# Design review: an antibody Fv against a DUF4369 domain-containing protein

The surface that this antibody covered on its target, a DUF4369 domain-containing protein from Bacteroidota, combined a hydrophobic patch of strand and helix residues, a neighbouring cluster of charges, and a loop with acidic and nonpolar side chains. All structures and outcomes described here were computed predictions, not measurements.

Target sequence: MMILSCSENKNYVIEGTFENEKYDGEYVFLLPLDGVMPRIIDSVQVKDRSFVFTGKADSAQMKIIRMRHLLRLDIQELLVVVEPGNIWVRLDTVSAAGGTPQNEKLQAWKEVKMQSDETMNLLKRMSQIDVDQETAGRISEQWEKIQADFKKYSLQFIEENRGTAVGRFVSDMTGGSQ

Starting Fv: VH: DVQLQESGPGLVKPSQSLSLTCSVTGYSSGPLVLWNWIRQFPGNKLEWMGYINIIGKTYYNPSLKNRVSITRDTSKNQFFLKLNSVTAEDTARYYCTRQEDDLMYWGQGTLVTVSA VL: DIVMTQSQKFMSTSVGDRVSITCKASQNINEYLAWYQQKPGQSPKLLIYSASYRNTGVPDRFTGSGSGTDFTLTINNMKSEDLADYFCQQLVSLPLTFGAGTKLELK

Computed backbone of the complex, before any changes:
């Protein structure tokens, strides 16, 4: 009875790749999201443009995959859900993950967030040019619309993902004022 | 190109609360960014006061004996320090910082004097 | 708490000298050690992170070395603009802690 874990797959496999061999020999780290220190959960060396993490996930948890500090200018550190199943990861200037239910949902949310952030960055750059008052007003209105649209999207995401690690993460990320 | 600016009253009376705001511009988020408050006493001693992370969790220096709280307003890109029951020993220059791992970006600091 | 000790509070030096500032941790902090430079009226500026890596814009005359408990910041060919206070900080354990600082002065 107490060995029922053999009838449930709790194992995860994270299969990571790079586009080229530039990073072969470097280390990739698996880190907790909720920690005071970068306490390394696991580390692995890149070989043949790839790396693998394996382990058990008793529950789905948000984690970080990253490299040493100087490489983070070239290789974006990555939010990932550690959950049972086969998780693919691509590390690049824009990193991505998928292959399991919550990673697919998280990736979709991250892509909407990235598009929202890029649009807001463009509006910020436009507002830093000497613009007339009418143009400044239109930039401000667009800025507010983008923020409101992303907030609405995130609230819908949270509702659809209630009780999951990704739903809680997005709720904390977007709704926390404390 | 992150910039941090501290603001708040420069003079606080003993037994009252010190409240400071850190305003962040040029902010780019990473999942492991920490927002710290650090103070520097006359004589240059530096003391870490605490931080708040991207999901709103806080950690404080036990030396402050639960007098400190750090909060945030993500819509305004601001985070806040409150220090209760201040004494003259709390006179210091207060800094807010953005920390990513062992890389730290400092604000300019604001001087707070605790005096009757 | 991890105590960070900078045993020399003041160091007298001359332009052109090689200067070594030490920092000792009360327990192993691996390479999670930063060095800061602070000039009067300014905030601390990060020089070295992860014990040995220079921050962007830091001249190569600044080098960091060490791991575990014993760390050194070395300034080769000291220049007058290098006269400042220097602090170490550990970033492995809460509370985060700093050394008391070392002030470089002209002889």
């Amino acid at each position: 009875m107490m060995i029922l874990s053999c009838s449930e797959n709790k194992n995860y496999v994270i299969e990571g790749t790079f586009e080229n061999e530039k990073y072969d020999g470097e280390y990739v780290f698996l880190l907790p999201l909720d920690g005071v220190m970068p306490r390394i959960i696991d580390s692995v060396q890149v070989k043949d443009r790839s790396f693998v993490f394996t382990g058990k996930a008793d529950s789905a948890q948000m984690k970080i995959i990253r490299m040493r500090h100087l490489l983070r200018l070239d290789i974006q550190e990555l939010l990932v859900v550690v959950e049972p199943g086969n998780i693919w990861v691509r590390l690049d200037t824009v990193s991505a993950a998928g292959g399991t239910p919550q990673n697919e949902k998280l990736q979709a949310w991250k892509e909407v967030k990235m598009q929202s952030d890029e649009t807001m960055n463009l509006l910020k750059r436009m507002s830093q040019i000497d613009v007339d008052q009418e143009t400044a007003g239109r930039i401000s209105e667009q800025w507010e619309k983008i923020q409101a649209d992303f907030k609405k999207y995130s609230l819908q995401f949270i509702e659809e993902n209630r009780g999951t690690a990704v739903g809680r993460f997005v709720s904390d990320m977007t709704g926390g004022s404390q | 190109d992150v910039q941090l600016q501290e603001s708040g009253p420069g003079l606080v009376k003993p037994s009252q609360s010190l409240s400071l705001t850190c305003s962040v511009t040029g902010y780019s988020s990473g999942p492991l960014v920490l927002w710290n408050w650090i103070r520097q006493f006359p004589g240059n001693k530096l003391e870490w006061m605490g931080y708040i992370n991207i999901i709103g969790k806080t950690y404080y220096n036990p030396s402050l004996k639960n007098r400190v709280s750090i909060t945030r307003d993500t819509s305004k890109n601001q985070f806040f320090l409150k220090l209760n029951s201040v004494t003259a020993e709390d006179t210091a220059r207060y800094y807010c910082t953005r920390q990513e791992d062992d890389l730290m970006y400092w604000g300019q600091g604001t001087l707070v004097t605790v005096s009757a | 708490d991890i105590v960070m000790t900078q045993s020399q509070k003041f160091m007298s030096t001359s332009v052109g000298d090689r200067v070594s500032i030490t920092c000792k941790a009360s327990q192993n902090i691996n390479e999670y050690l930063a060095w800061y430079q602070q000039k009067p009226g300014q905030s601390p500026k990060l020089l070295i992170y992860s014990a040995s890596y220079r921050n962007t814009g830091v001249p190569d005359r600044f080098t960091g070395s060490g791991s575990g408990t014993d760390f050194t910041l070395t300034i080769n060919n000291m220049k007058s603009e290098d006269l400042a206070d220097y602090f170490c900080q550990q970033l492995v354990s809460l509370p985060l802690t700093f050394g008391a600082g070392t002030k470089l002065e002209l002889k």

HC and LC denote the binder's heavy and light chains, each numbered sequentially rather than by an antibody scheme.

In the starting model, HC P31 and L32 rested on target I64, while HC I54 and I55 covered the helical stretch around target F169, D172 and M173. HC D101 formed salt bridges with target R66 and R72, and HC E100 lay near the like-charged target E77. At the loop, HC K57 paired with target D34, and LC L94 touched target V36.

## The edges of CDR-H2 and CDR-H3

Trial 1 swapped T to A at HC position 58, and predicted recognition of the target was intact. Neither side chain made a lasting contact from this CDR-H2 position. Elsewhere, HC R72 reached target M173, LC L96 reached target V36, and HC E100 no longer sat near target E77. These shifts brought no net benefit, so the starting design remained the current lead.

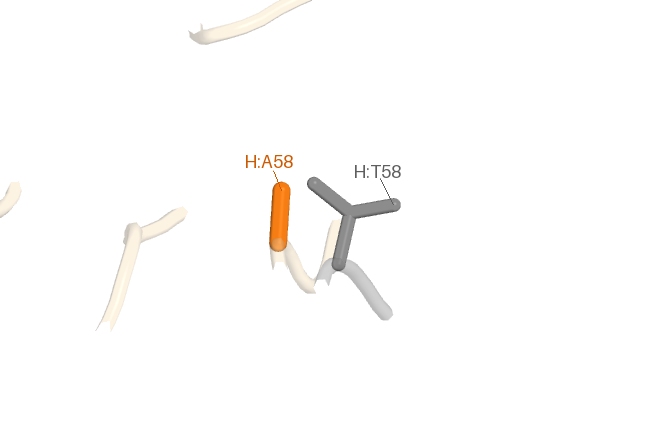
T to A at HC position 58 is shown with the old side chain gray and the new one orange; target residues, blue in close-ups, are too distant to appear here. Only one of the repeated predictions is pictured each time, with dashes for its possible hydrogen bonds; a bond that most other predictions lack is treated as absent in the text.

In trial 2, L to N at HC position 103 kept predicted binding steady. The CDR-H3 leucine had leaned on target H69, whereas asparagine only grazed H69 and R72. That packing apparently contributed little, and the swap was not kept.

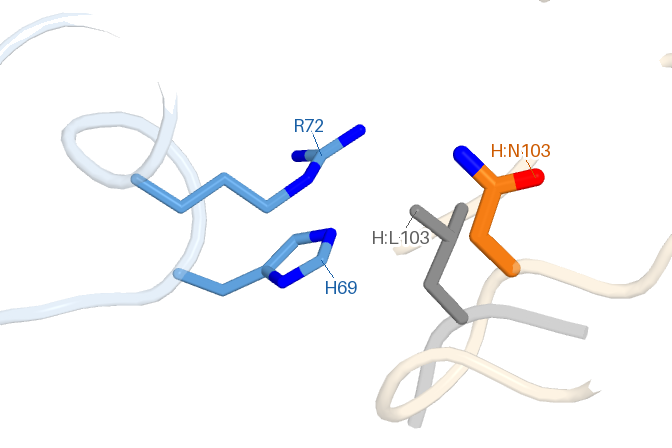
L to N at HC position 103 is shown with target H69 and R72.

## The hydrophobic patch

Trial 3 examined I to Y at HC position 55, and the result was a large predicted loss against the current lead. Isoleucine had packed against target F169 and D172, but the variant could not be placed reliably. The long phenolic side chain may have been too bulky for the site.

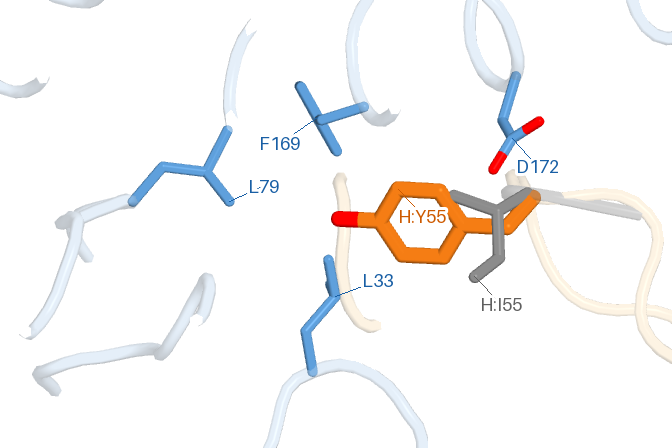
I to Y at HC position 55 is laid onto the earlier pose, with target L33, L79, F169 and D172.

In trial 4, I to F at HC position 55 was computed to be unfavorable. Again the packing on target F169 and D172 gave way to an uncertain pose. Phenylalanine lacks tyrosine's hydroxyl and cost less, but the two losses together suggested that the ring itself fitted poorly.

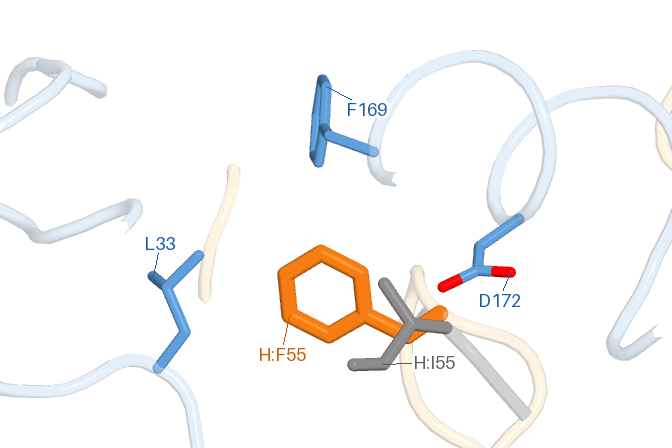
I to F at HC position 55 is shown with target L33, F169 and D172.

With Y in place of I at HC position 54, in trial 5, predicted recognition was much poorer. Isoleucine had rested on target M173, and no dependable pose emerged for tyrosine. This neighbouring CDR-H2 site may also have had little spare room.

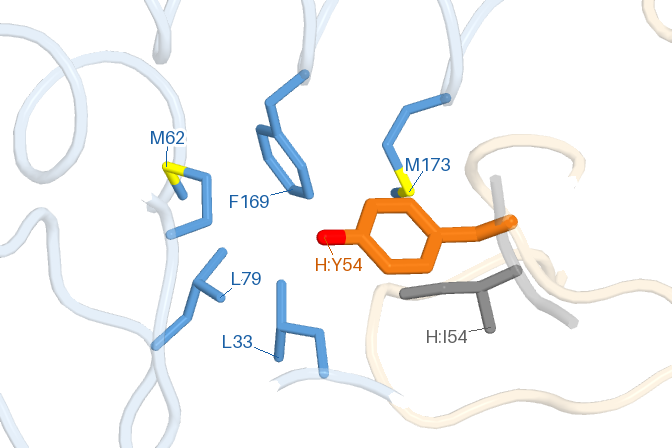
I to Y at HC position 54 is shown with target L33, M62, L79, F169 and M173.

In trial 6, G to N at HC position 30 together with I to L at HC position 55 sharply lowered predicted binding. The CDR-H1 glycine had brushed target E77, and the isoleucine had covered target F169 and D172. The variant's placement was unresolved. Leucine's different branching, the new polar amide, or both could have been responsible.

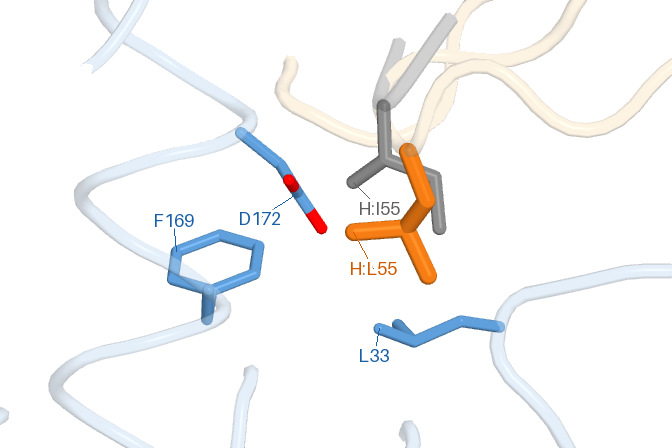
I to L at HC position 55 is shown with target L33, F169 and D172.

Trial 7 combined L to E at HC position 32 with G to S at HC position 56, giving a large predicted loss. The leucine had lain against target I64 and R66, the glycine had no regular contact, and the variant found no trustworthy pose. Burying a carboxylate beside I64 could have been costly, although losing glycine might also have strained CDR-H2.

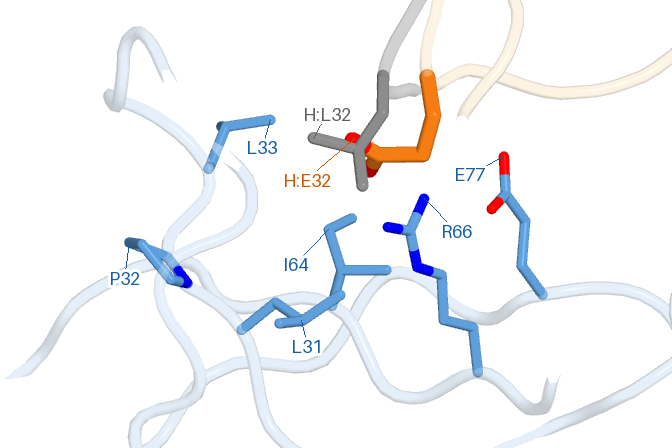
L to E at HC position 32 is laid onto the earlier pose, with target L33, I64, R66 and E77.

In trial 8, L to F at HC position 32 with S to K at LC position 93 was modelled as strongly unfavorable. The CDR-L3 serine had no stable partner, so crowding at the leucine's site on target I64 and R66 was plausible. With two swaps and an uncertain pose, the cause stayed open. The starting design was still the current lead.

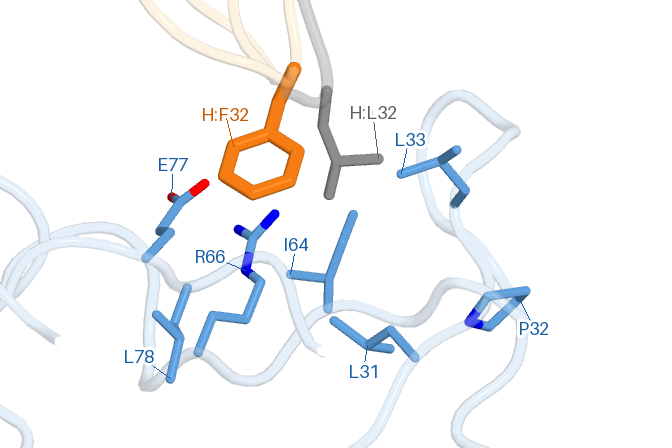
L to F at HC position 32 is shown with target L33, I64, R66 and E77.

Trial 9 swapped I to W at HC position 54, and predicted recognition was far poorer. The model could not settle on what replaced the contact with target M173. As with tyrosine, a large ring seemed unable to stand in for the compact isoleucine.

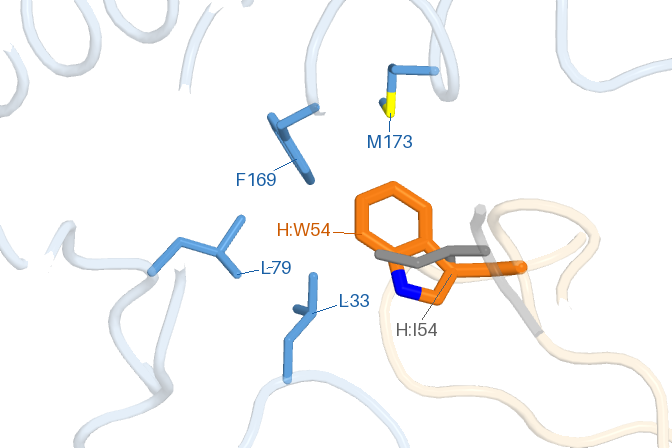
I to W at HC position 54 is shown with target L33, L79, F169 and M173.

## CDR-H1 and its surroundings

In trial 10, G to L at HC position 30 raised predicted binding, and the variant became the current lead. Glycine had skimmed target E77, yet leucine held no consistent contact, so direct packing did not explain the gain. Elsewhere, HC D101 gained a hydrogen bond to target H69, and HC E100 lost its proximity to target E77. That separation had not sufficed in trial 1. Replacing a flexible glycine may instead have changed how the loop seated the antibody.

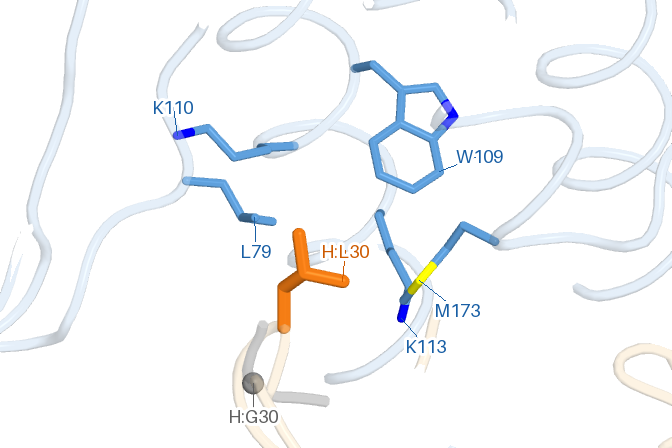
G to L at HC position 30 is shown with the old binder laid onto the new pose, near target L79, W109, K110, K113 and M173.

Trial 11 examined Y to I at HC position 27, and the result was predicted parity with the current lead. Tyrosine had touched target D117 and made a backbone hydrogen bond to target N121. Isoleucine retained only the D117 contact, suggesting that the bond was dispensable. Tyrosine stayed.

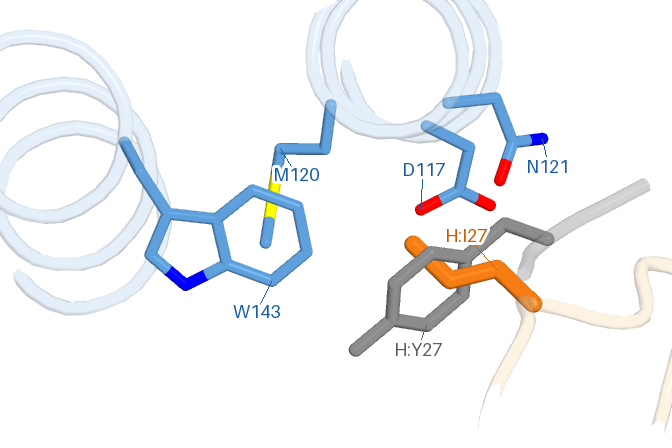
Y to I at HC position 27 is shown with target D117, M120, N121 and W143.

In trial 12, L to N at both HC positions 32 and 103 was computed to be highly unfavorable. HC N32 still met target I64 and added a backbone hydrogen bond to target E77, while position 103 went from packing against target R72 to scarcely reaching it. The pose shifted, and HC K57 lost its salt bridge to target D34. The swap at 103 had been neutral in the starting design, so suspicion fell on placing a polar group at 32, although that was not tested alone.

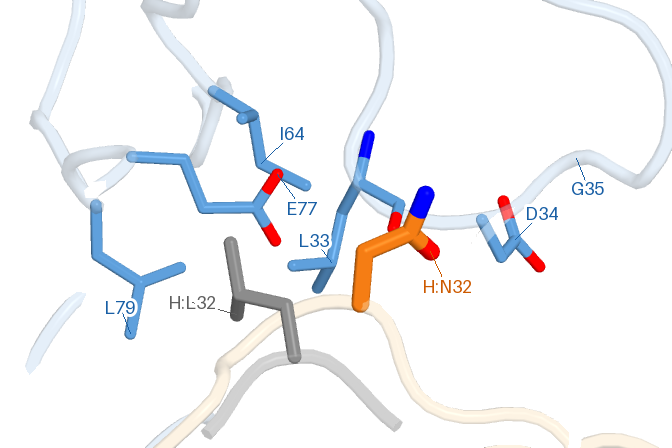
L to N at HC position 32 is shown with target L33, D34, I64, E77 and L79.

In trial 13, P to I at HC position 31 improved predicted binding and joined HC L30 in the current lead. Proline had by then ceased to make a steady contact. Isoleucine packed against target I64, E77 and L79 and formed a backbone hydrogen bond to E77. Its branched hydrocarbon probably suited the nonpolar strand residues, and removing proline also freed a backbone NH. The gain came despite HC I54 leaving target F169 and HC T74 losing its hydrogen bond to the backbone of target T174.

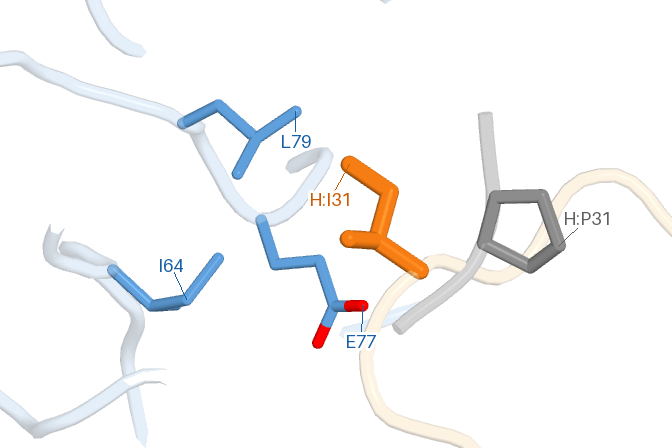
P to I at HC position 31 is shown with target I64, E77 and L79.

## The target loop from D34 to M37

Trial 14 swapped D to H at HC position 102, and predicted recognition was essentially unchanged. The CDR-H3 aspartate had no persistent partner, whereas histidine reached target M37. HC I54 meanwhile lost contact with target M173, perhaps offsetting the new packing. The swap was not carried forward.

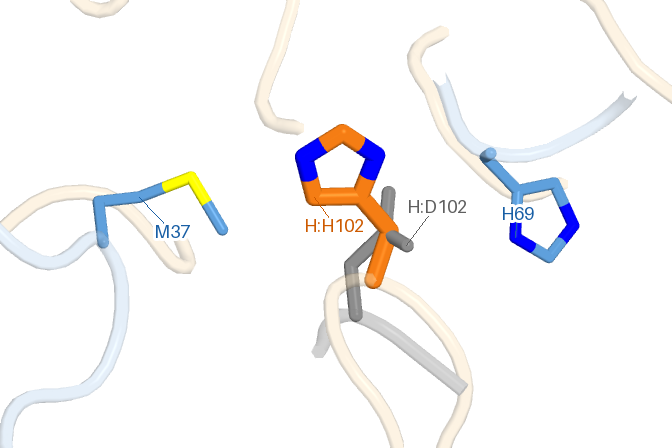
D to H at HC position 102 is shown with target M37 and H69.

In trial 15, Y to R at HC position 51 gave parity in modelled binding, leaving the current lead in place. The CDR-H2 tyrosine had hydrogen-bonded to the backbone of target G35 and rested on target V36. Arginine bonded to the V36 backbone instead, and HC Y59 lost its hydrogen bond to target D34. This loop's backbone seemed able to accommodate either donor.

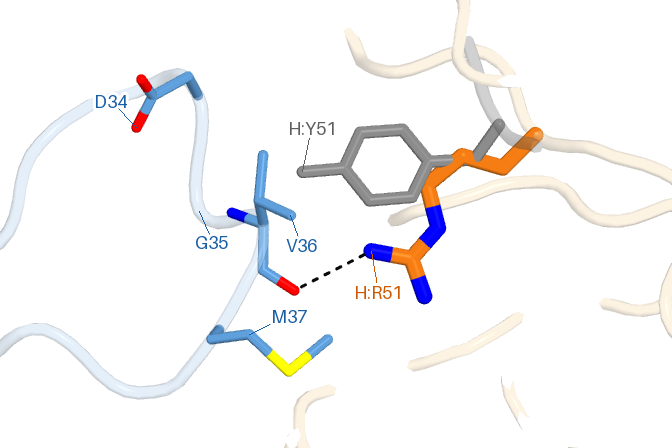
Y to R at HC position 51 is shown with target D34, G35, V36 and M37.

## CDR-H3 and the charged cluster

In trial 16, E to Y at HC position 100 with L to I at HC position 103 was predicted to be favorable, and both swaps entered the current lead. Each old residue had only grazed target R72. Tyrosine hydrogen-bonded to target R66 and E77 and packed against H69, R72 and E77, while isoleucine settled on H69. HC T74 also regained its bond to the target T174 backbone. A neutral ring with a hydroxyl plausibly suited these mixed charges better than a carboxylate, but the contributions of the two swaps were not separated.

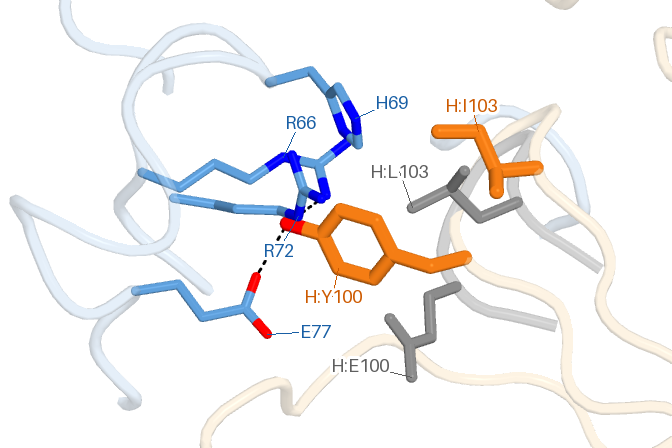
E to Y at HC position 100 and L to I at HC position 103 are shown with target R66, H69, R72 and E77.

## The interface as a whole

The best design came from trial 16 and carried four HC swaps: G to L at position 30, P to I at 31, E to Y at 100 and L to I at 103. Its predicted binding was far better than that of the start, and its interface was modelled with confidence.

Final Fv: VH: DVQLQESGPGLVKPSQSLSLTCSVTGYSSLILVLWNWIRQFPGNKLEWMGYINIIGKTYYNPSLKNRVSITRDTSKNQFFLKLNSVTAEDTARYYCTRQYDDIMYWGQGTLVTVSA VL: DIVMTQSQKFMSTSVGDRVSITCKASQNINEYLAWYQQKPGQSPKLLIYSASYRNTGVPDRFTGSGSGTDFTLTINNMKSEDLADYFCQQLVSLPLTFGAGTKLELK

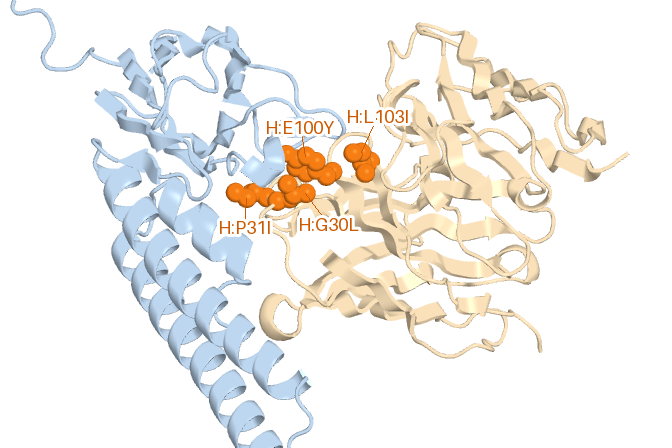
The final complex is shown with the target pale blue, the binder pale orange, and the side chains that differ from the start as orange spheres.

The predictions favored aliphatic side chains along CDR-H1. HC I31 and L32 covered target I64 and its neighbours and made backbone hydrogen bonds to target E77, while HC L30 ended against target R72. In CDR-H2, they favored keeping isoleucine at HC positions 54 and 55, the latter on target F169 and D172.

At the charged cluster, the preferred arrangement was a salt bridge from HC D101 to target R66, with HC Y100 and I103 adopted as a pair. At the loop, HC K57, N53 and Y59 offered target D34 a positive charge and hydrogen bonds, while HC Y51 and LC L94 and L96 gave target V36 nonpolar cover, though most of these residues were never varied.

The predictions argued against aromatic rings at HC positions 54 and 55. They also cautioned against replacing HC L32 with a charged, polar or bulkier residue, on the weaker evidence of paired swaps. The swaps tried at HC positions 27, 51, 58 and 102 offered no predicted advantage, even when they added a contact.